Side-chain replacements in a minibinder against a DUF721 domain

The site on this target, a DUF721 domain-containing protein from Pseudomonadota, posed a mixed chemical problem. Leucine-rich helical surfaces lay alongside strands bearing arginines and other polar groups, so one binder had to face both greasy and charged patches. Every structure and binding effect described here was computed, not measured.

Target sequence: MRQLIANPSSILYRLLQHSQTLEQLDNWLQASLPIPLQQHCYIANLRNNTLVVHTDSSLWATRLRYLTPELLYRWQQEKSMPTIDKIEIRIRPLGTSIKLSLS

Starting binder, a helical protein of 90 residues: HNHYASKKELIAQLEVIVDALVEAVGKKLAKKAKKLKKKFKRIKGRMSKKIMRALIYEYLYLEDQEDESDESKFLAFMQSVAAVEAYLNQ

Predicted complex (target, then binder):
């Protein structure tokens, strides 16, 4: 949970900055994944050097997990990427459906 | 070749999100649920696409907060909607 702040301007600023950060990470994920896997995964969060990826089914979660060692190695070589030590994969069909409809 | 969601598509997804958050809290926050729906109705046609996408990412982030209750997630999202409304009324 982000820090609660009564000032509406600072809340909006953090909302926009947070979405920009997640969007950038999601772009890197999408560039790294093969089709069709990229169409079933998105970045939900980065916390404690753990990148949290949501997907819409156990099939896609399993396929993504197979790739996680290669993804971590590649992303740790990227100068502009934040430090990422682990990828967590969660099944969130509604959030994944929402995100895919935006692409 | 770029495909970007229209405002209509973004509003539709935000309506799905609002409905999901309201359903999750049920009777516990019934009055605040009505207020969230009213606030969203007031702003949905006035938001930029950038702000709409930011609210969608906020929901996706809140869904990852496994230590947070449905009520806490609802209230955090409502606070974001309120901040957007305040900005639009400037």
């Amino acid at each position: 949970m982000r820090q609660l702040i009564a000032n509406p301007s600072s809340i909006l600023y953090r909302l926009l900055q947070h979405s920009q950060t997640l969007e950038q990470l999601d772009n890197w994920l999408q560039a790294s994944l093969p089709i069709p896997l990229q169409q079933h995964c998105y970045i939900a969060n980065l916390r404690n050097n753990t990148l949290v990826v949501h997907t819409d089914s156990s099939l896609w979660a399993t396929r993504l997990r197979y790739l996680t060692p290669e993804l971590l190695y590649r992303w740790q070589q990227e100068k502009s990427m934040p430090t990422i030590d682990k990828i967590e994969i969660r099944i969130r069909p509604l959030g994944t459906s929402i995100k895919l409809s935006l692409s | 070749h770029n495909h970007y969601a229209s405002k209509k598509e973004l509003i539709a997804q935000l309506e799905v999100i609002v409905d999901a958050l309201v359903e999750a809290v049920g009777k516990k926050l019934a009055k605040k649920a009505k207020k969230l729906k009213k606030k969203f109705k007031r702003i949905k046609g006035r938001m930029s696409k950038k702000i709409m996408r930011a609210l969608i990412y906020e929901y996706l982030y809140l869904e990852d907060q496994e230590d947070e209750s449905d009520e806490s997630k609802f209230l955090a999202f409502m606070q974001s909607v309120a901040a957007v409304e305040a900005y639009l009324n400037q």

Each round made replacements in the incumbent, the best binder so far, and compared the variant with it. The starting binder was the first incumbent.

Round 1 introduced Y61N/E66L, and what we saw was much looser predicted binding. Binder Y61, in helix 3, had rested against target H18 and N45, while E66, in the following loop, formed a salt bridge with target R90. The variant could not be placed reliably. Losing the ring, the charge or both may have been responsible.

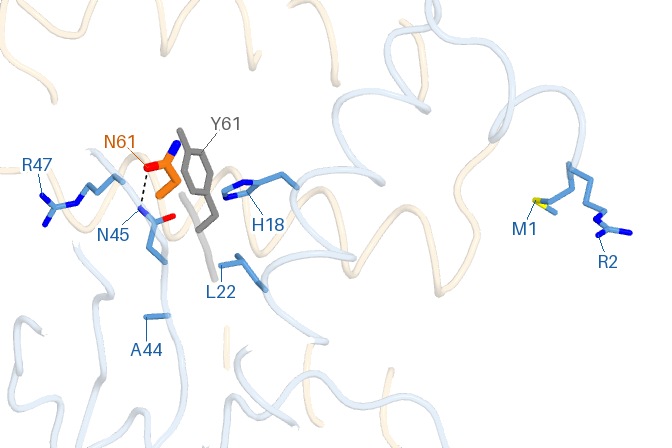
Y61N near target H18, L22 and N45, with the old side chain gray, the new one orange and target residues blue. Dashes in these pictures mark polar contacts in a single prediction; the text follows the consensus of the predictions, so the two can differ.

In round 2, I56L/E66M likely made a much looser binder than the incumbent. I56, in helix 3, had packed against target L102. Leucine kept the hydrophobicity but moved the branch point, and methionine could not pair with target R90. No dependable pose emerged. Loss of the E66 charge was a suspect shared with round 1, though never tested alone.

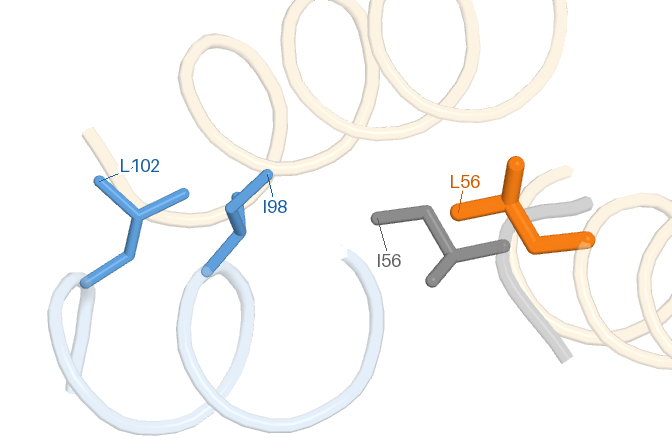
I56L beside target I98 and L102.

The predicted interaction with the target suffered in round 3's A20M/D64G variant. In helix 1, M20 reached target L94 and I98, where alanine had only grazed L94. In helix 3, however, D64 had hydrogen-bonded to target N45, lain against V52 and formed salt bridges with R47 and R90. Glycine offered just a backbone hydrogen bond to R90. The lost polar network probably outweighed the added packing.

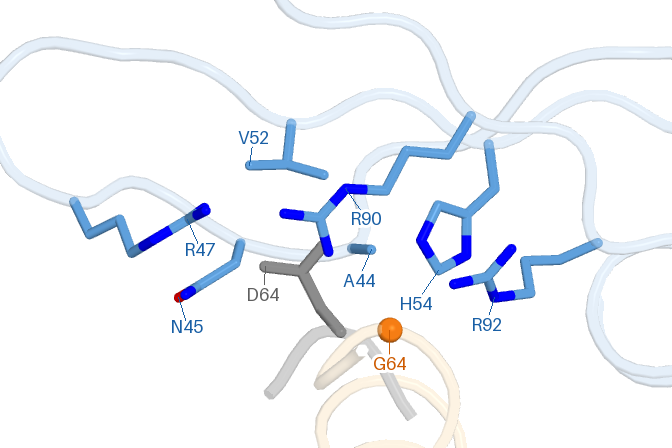
D64G facing target N45, R47, V52 and R90.

The computed outcome for R53Y/D64W in round 4 was a large loss. Binder R53, in helix 3, had made only glancing contact with target E23. Tryptophan put a bulky neutral ring where D64 had met the target's arginines. That seemed the likelier problem, but without a credible pose the replacements could not be separated.

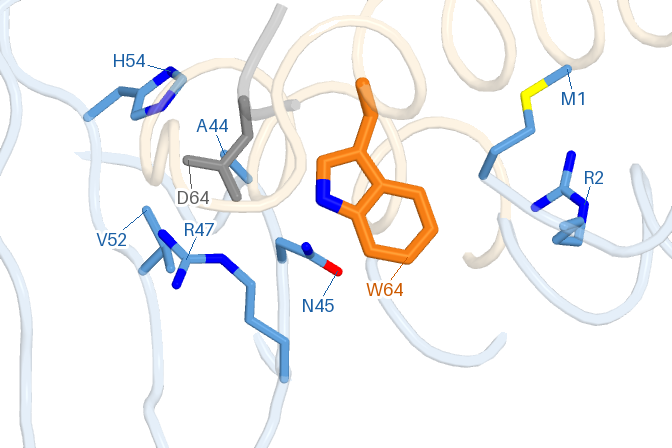
D64W, laid onto the earlier design's pose, near target N45, R47 and V52.

Predicted binding deteriorated sharply after Y57R/Y59L in round 5. Both tyrosines belonged to binder helix 3: Y57 had spread across target S19, L22, E23 and K99, and Y59 had leaned on I98. The variant had no well-defined position on the target. Arginine and leucine may have been poor substitutes for those broad, flat rings.

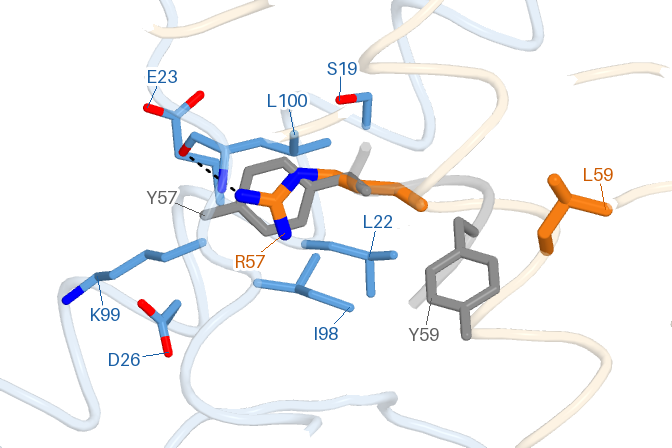
Y57R/Y59L with target S19, L22, E23, I98 and K99.

When round 6 introduced L60M/E63Y, modelled binding became far looser. Binder L60 had nestled against target Y42, G95 and K99, while E63, a turn further along helix 3, only skimmed target R92. No trustworthy complex was obtained. A more flexible chain at 60, or a neutral ring replacing the acid at 63, could have upset the fit.

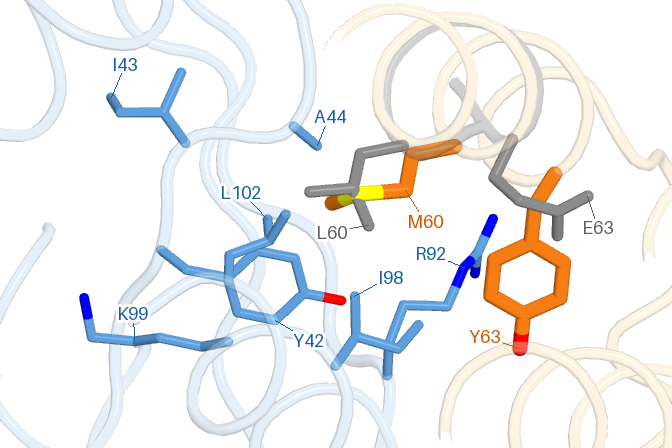
L60M/E63Y near target Y42, R92 and K99.

Y59F/E63I, in round 7, was also expected to make a far looser binder. Phenylalanine retained the ring that had met target I98 and dropped only its hydroxyl. Isoleucine removed the acid near target R92 and added beta-branching, which helices tend to disfavor. The pose was again uncertain, and the slight original contact of binder E63 did not readily explain so large an effect.

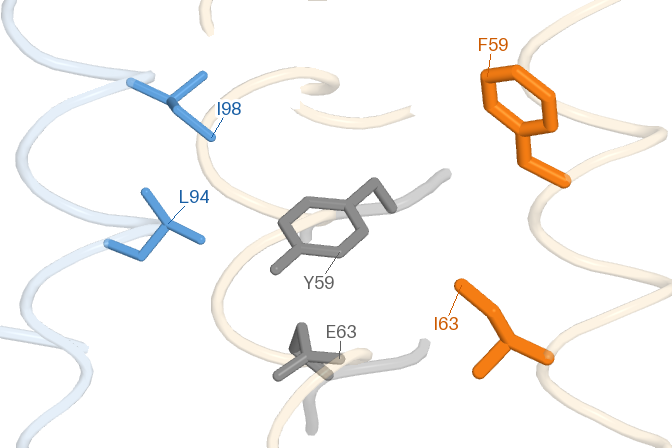
Y59F/E63I, laid onto the earlier design's pose, with target L94 and I98.

The modelled interaction benefited greatly from A20E/R53N in round 8. Binder N53 hydrogen-bonded to target E23, which arginine had merely brushed, while E20 found no stable partner. The binder also shifted. Its E63 formed a salt bridge with target R92, its D64 packed against R47, and its L60 traded G95 for A44. Binder I17 left target I98, and binder Y57 left target K99. Better seating against the strands may have explained the gain, though neither replacement was isolated. This variant became the incumbent.

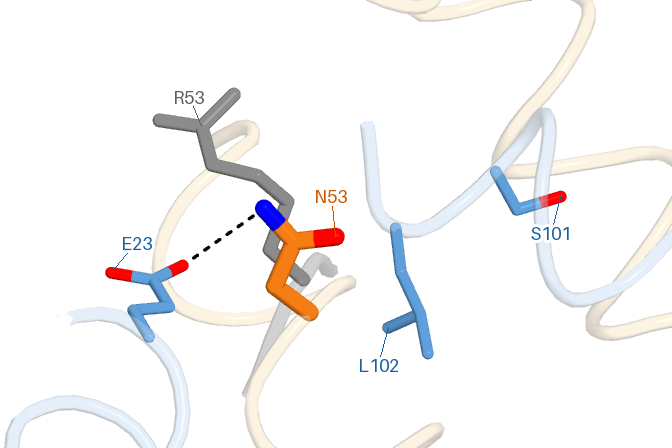
R53N with target E23, S101 and L102.

Against that incumbent, the predicted result of N53H/E63P in round 9 was a heavy loss. H53 gave up the hydrogen bond to target E23 and just reached L102. P63 exchanged the salt bridge to target R92 for a backbone hydrogen bond to N45, and proline probably strained helix 3. As the pose moved, binder Y57, L60 and D64 lost their holds on target L22, A44 and N45, respectively. New helix 1 packing on target L94 and I98 apparently did not compensate.

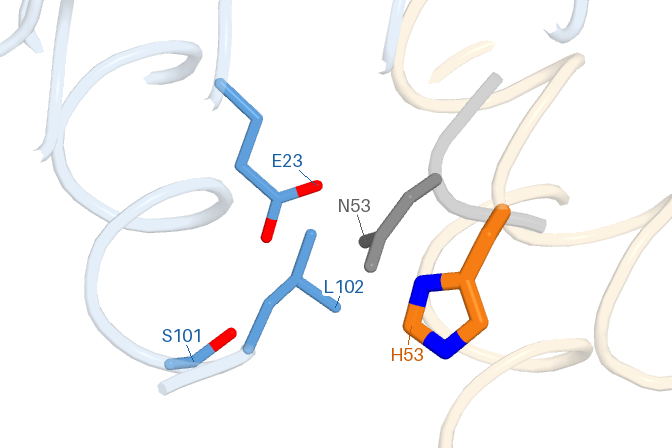
N53H with target E23, S101 and L102.

Computed binding remained comparable after E9D/K50L in round 10. Position 9, in binder helix 1, had no lasting contact with either acid. In helix 3, leucine packed on target L16 as lysine had, suggesting that a hydrocarbon chain was enough there. Binder I17 regained target I98, but the incumbent stayed.

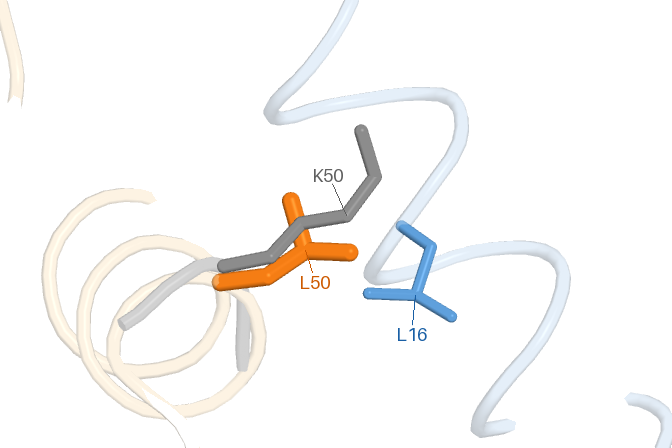
K50L beside target L16.

With Y4F/K8E introduced in round 11, we saw steady predicted binding. Neither position 4, in the binder's opening loop, nor position 8, in helix 1, engaged the target consistently before or after, which probably explained why even a charge reversal was tolerated. Binder I56 picked up target I98, but the variant was not kept.

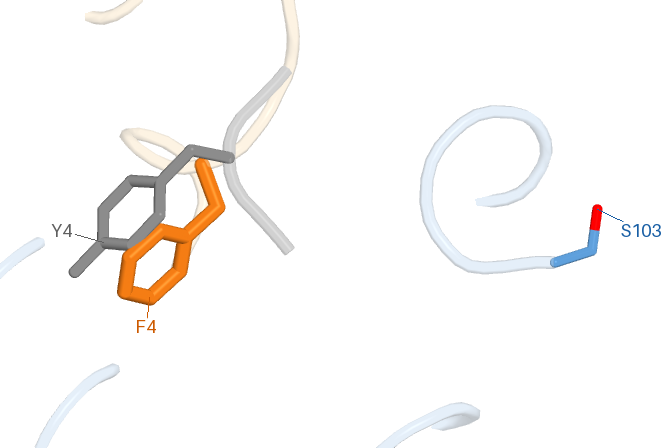
Y4F with target S103.

In round 12, D64T/Y87F likely loosened the binder. In helix 4, F87 packed on target L12 just as tyrosine had. T64 lay against target A44 and N45 but lacked aspartate's hydrogen bond to N45 and salt bridges to R47 and R90. The pose shifted, improving contact with target S101 and L102 while parting binder L60 from A44 and binder E63 from R92. As in round 3, the missing carboxylate was the probable cause.

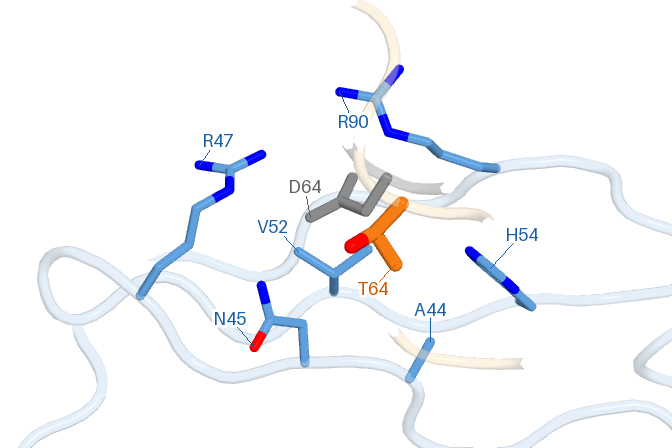
D64T facing target A44, N45, R47 and R90.

The predicted interaction was essentially unaffected by Y4W/A54L in round 13. Binder W4 only grazed target S103. In helix 3, L54 met target L15 and L16 as alanine had, so this patch seemed to accept a larger hydrophobe without rewarding it. Packing increased elsewhere, including binder V16 on target L94, while binder N53 lost its hydrogen bond to target E23. The incumbent was retained.

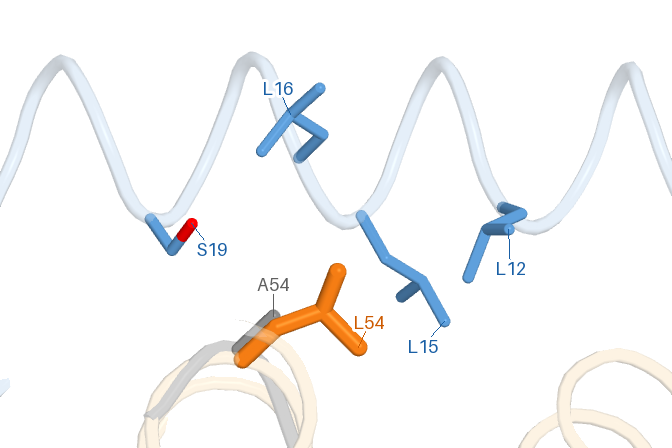
A54L among target L12, L15, L16 and S19.

For A54E/E58P in round 14, the computed outcome was a large loss. Binder E58 had packed on target L15 and formed salt bridges with R2 and R14. The variant removed that acid, put proline within helix 3, and placed a charge where A54 had faced the target's leucines. Any of these could have accounted for the lack of a reliable pose.

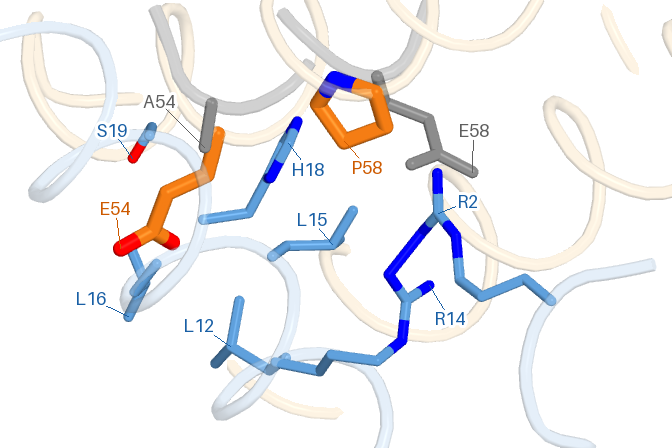
A54E/E58P, laid onto the earlier design's pose, near target R2, R14, L15 and L16.

Predicted binding improved after L10I/S72N in round 15. In helix 1, I10 lightly touched target S101, where leucine had no persistent contact. In helix 4, N72 lost serine's faint contact with target M1. These direct changes explained little. The effect may have been indirect, since binder Q13 gained a hydrogen bond to the backbone of target I98 and binder V16 settled on target L94. The N53 bond to target E23 and the D64 bridge to target R90 were both absent. This variant became the incumbent.

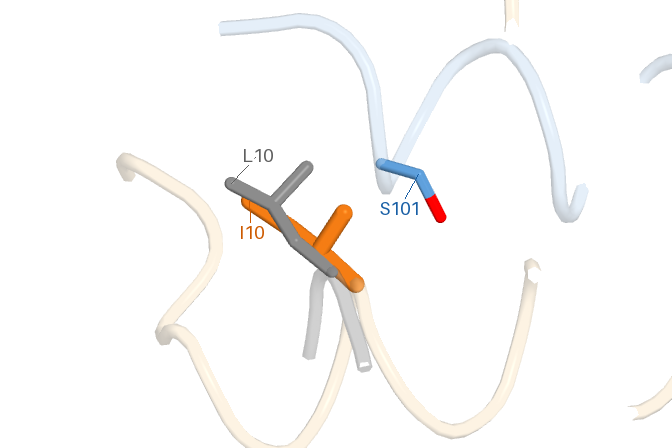
L10I beside target S101.

Introducing E58I/L60I in round 16 gave much looser modelled binding. I58 still packed on target L15, and I60 kept target Y42 and A44 while exchanging I98 for K99. Helix 1 contacts rearranged, with binder Q13 leaving target S97 and gaining L102. So much packing survived that the size of the loss was hard to explain, although added beta-branching may have distorted helix 3.

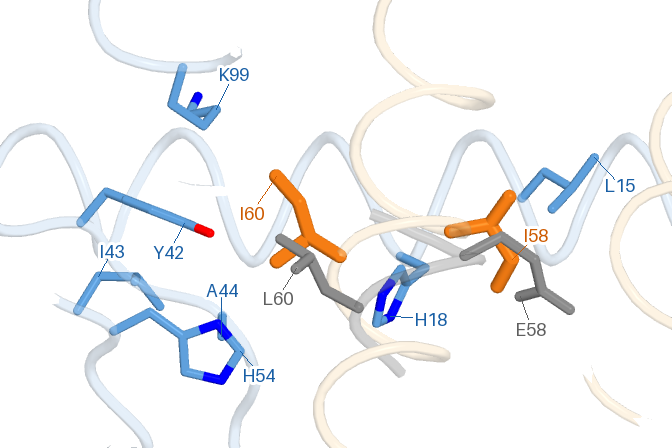
E58I/L60I near target L15, Y42, A44 and K99.

E20R/Y87F, in round 17, likely made the binder neither tighter nor looser. Binder E20 had by now come to rest on target L94, and arginine did the same, suggesting that its charge mattered little. F87 preserved the contact with target L12, which supported blaming D64T in round 12. Binder Q13 lost its backbone partner, target I98, and binder V16 left target L94. The incumbent stood.

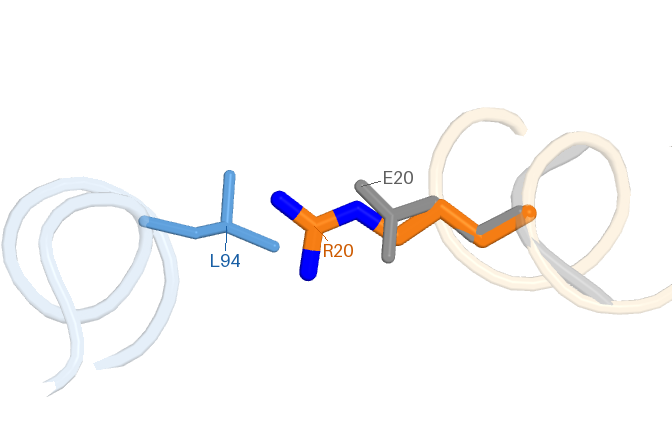
E20R beside target L94.

The computed interaction suffered severely with N53V/L60V in round 18. V53, like asparagine, only skirted target E23 and S101. The shorter V60 kept target A44 and met T96, but lost Y42 and I98. Binder Q13 also lost its hydrogen bonds to target S97 and I98. Valine probably underfilled the space leucine had occupied, though V53 may have contributed.

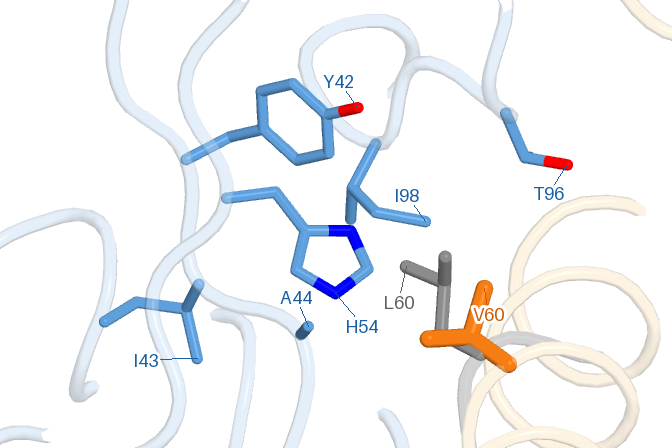
L60V near target Y42, A44, T96 and I98.

The best design overall was the round 15 variant, carrying L10I/A20E/R53N/S72N. It had a confidently modelled interface and was predicted to bind far better than the starting binder.

Final sequence: HNHYASKKEIIAQLEVIVDELVEAVGKKLAKKAKKLKKKFKRIKGRMSKKIMNALIYEYLYLEDQEDESDENKFLAFMQSVAAVEAYLNQ

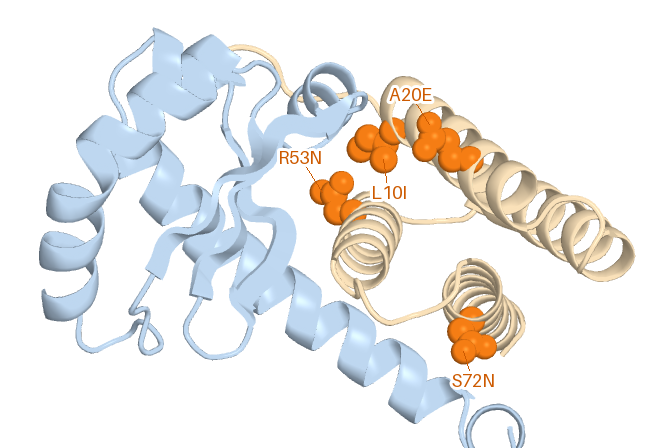
The whole final complex, with the target pale blue, the binder pale orange and side chains that differ from the start as orange spheres.

The predictions favored a binder anchored by helix 3, with hydrophobic packing leading into an acidic end. They favored leucine at 60 against target Y42, A44 and I98, tyrosine at 57 across target S19, L22 and E23, and keeping I56 and Y59 against target L102 and L94. Acids at binder 63, 64 and 66 complemented target R92, R47 and R90, with the clearest case for aspartate at 64. Asparagine was the preferred residue tried at 53, although its hydrogen bond proved dispensable.

On the flanks, the preferred model used polar Q13 to hydrogen-bond with target S97 and I98, and helix 4 residues Q79, S80, A83, A86 and Y87 to cover the target's nonpolar stretch from L4 to L15. Binder positions 4, 8, 9 and 20 tolerated change, as did 50 and 54 with leucine and 87 with phenylalanine. The predictions argued against neutralizing the acidic cluster, reshaping L60, or adding proline or further beta-branched residues to helix 3. Because replacements always came in pairs, these single-position preferences remained inferences.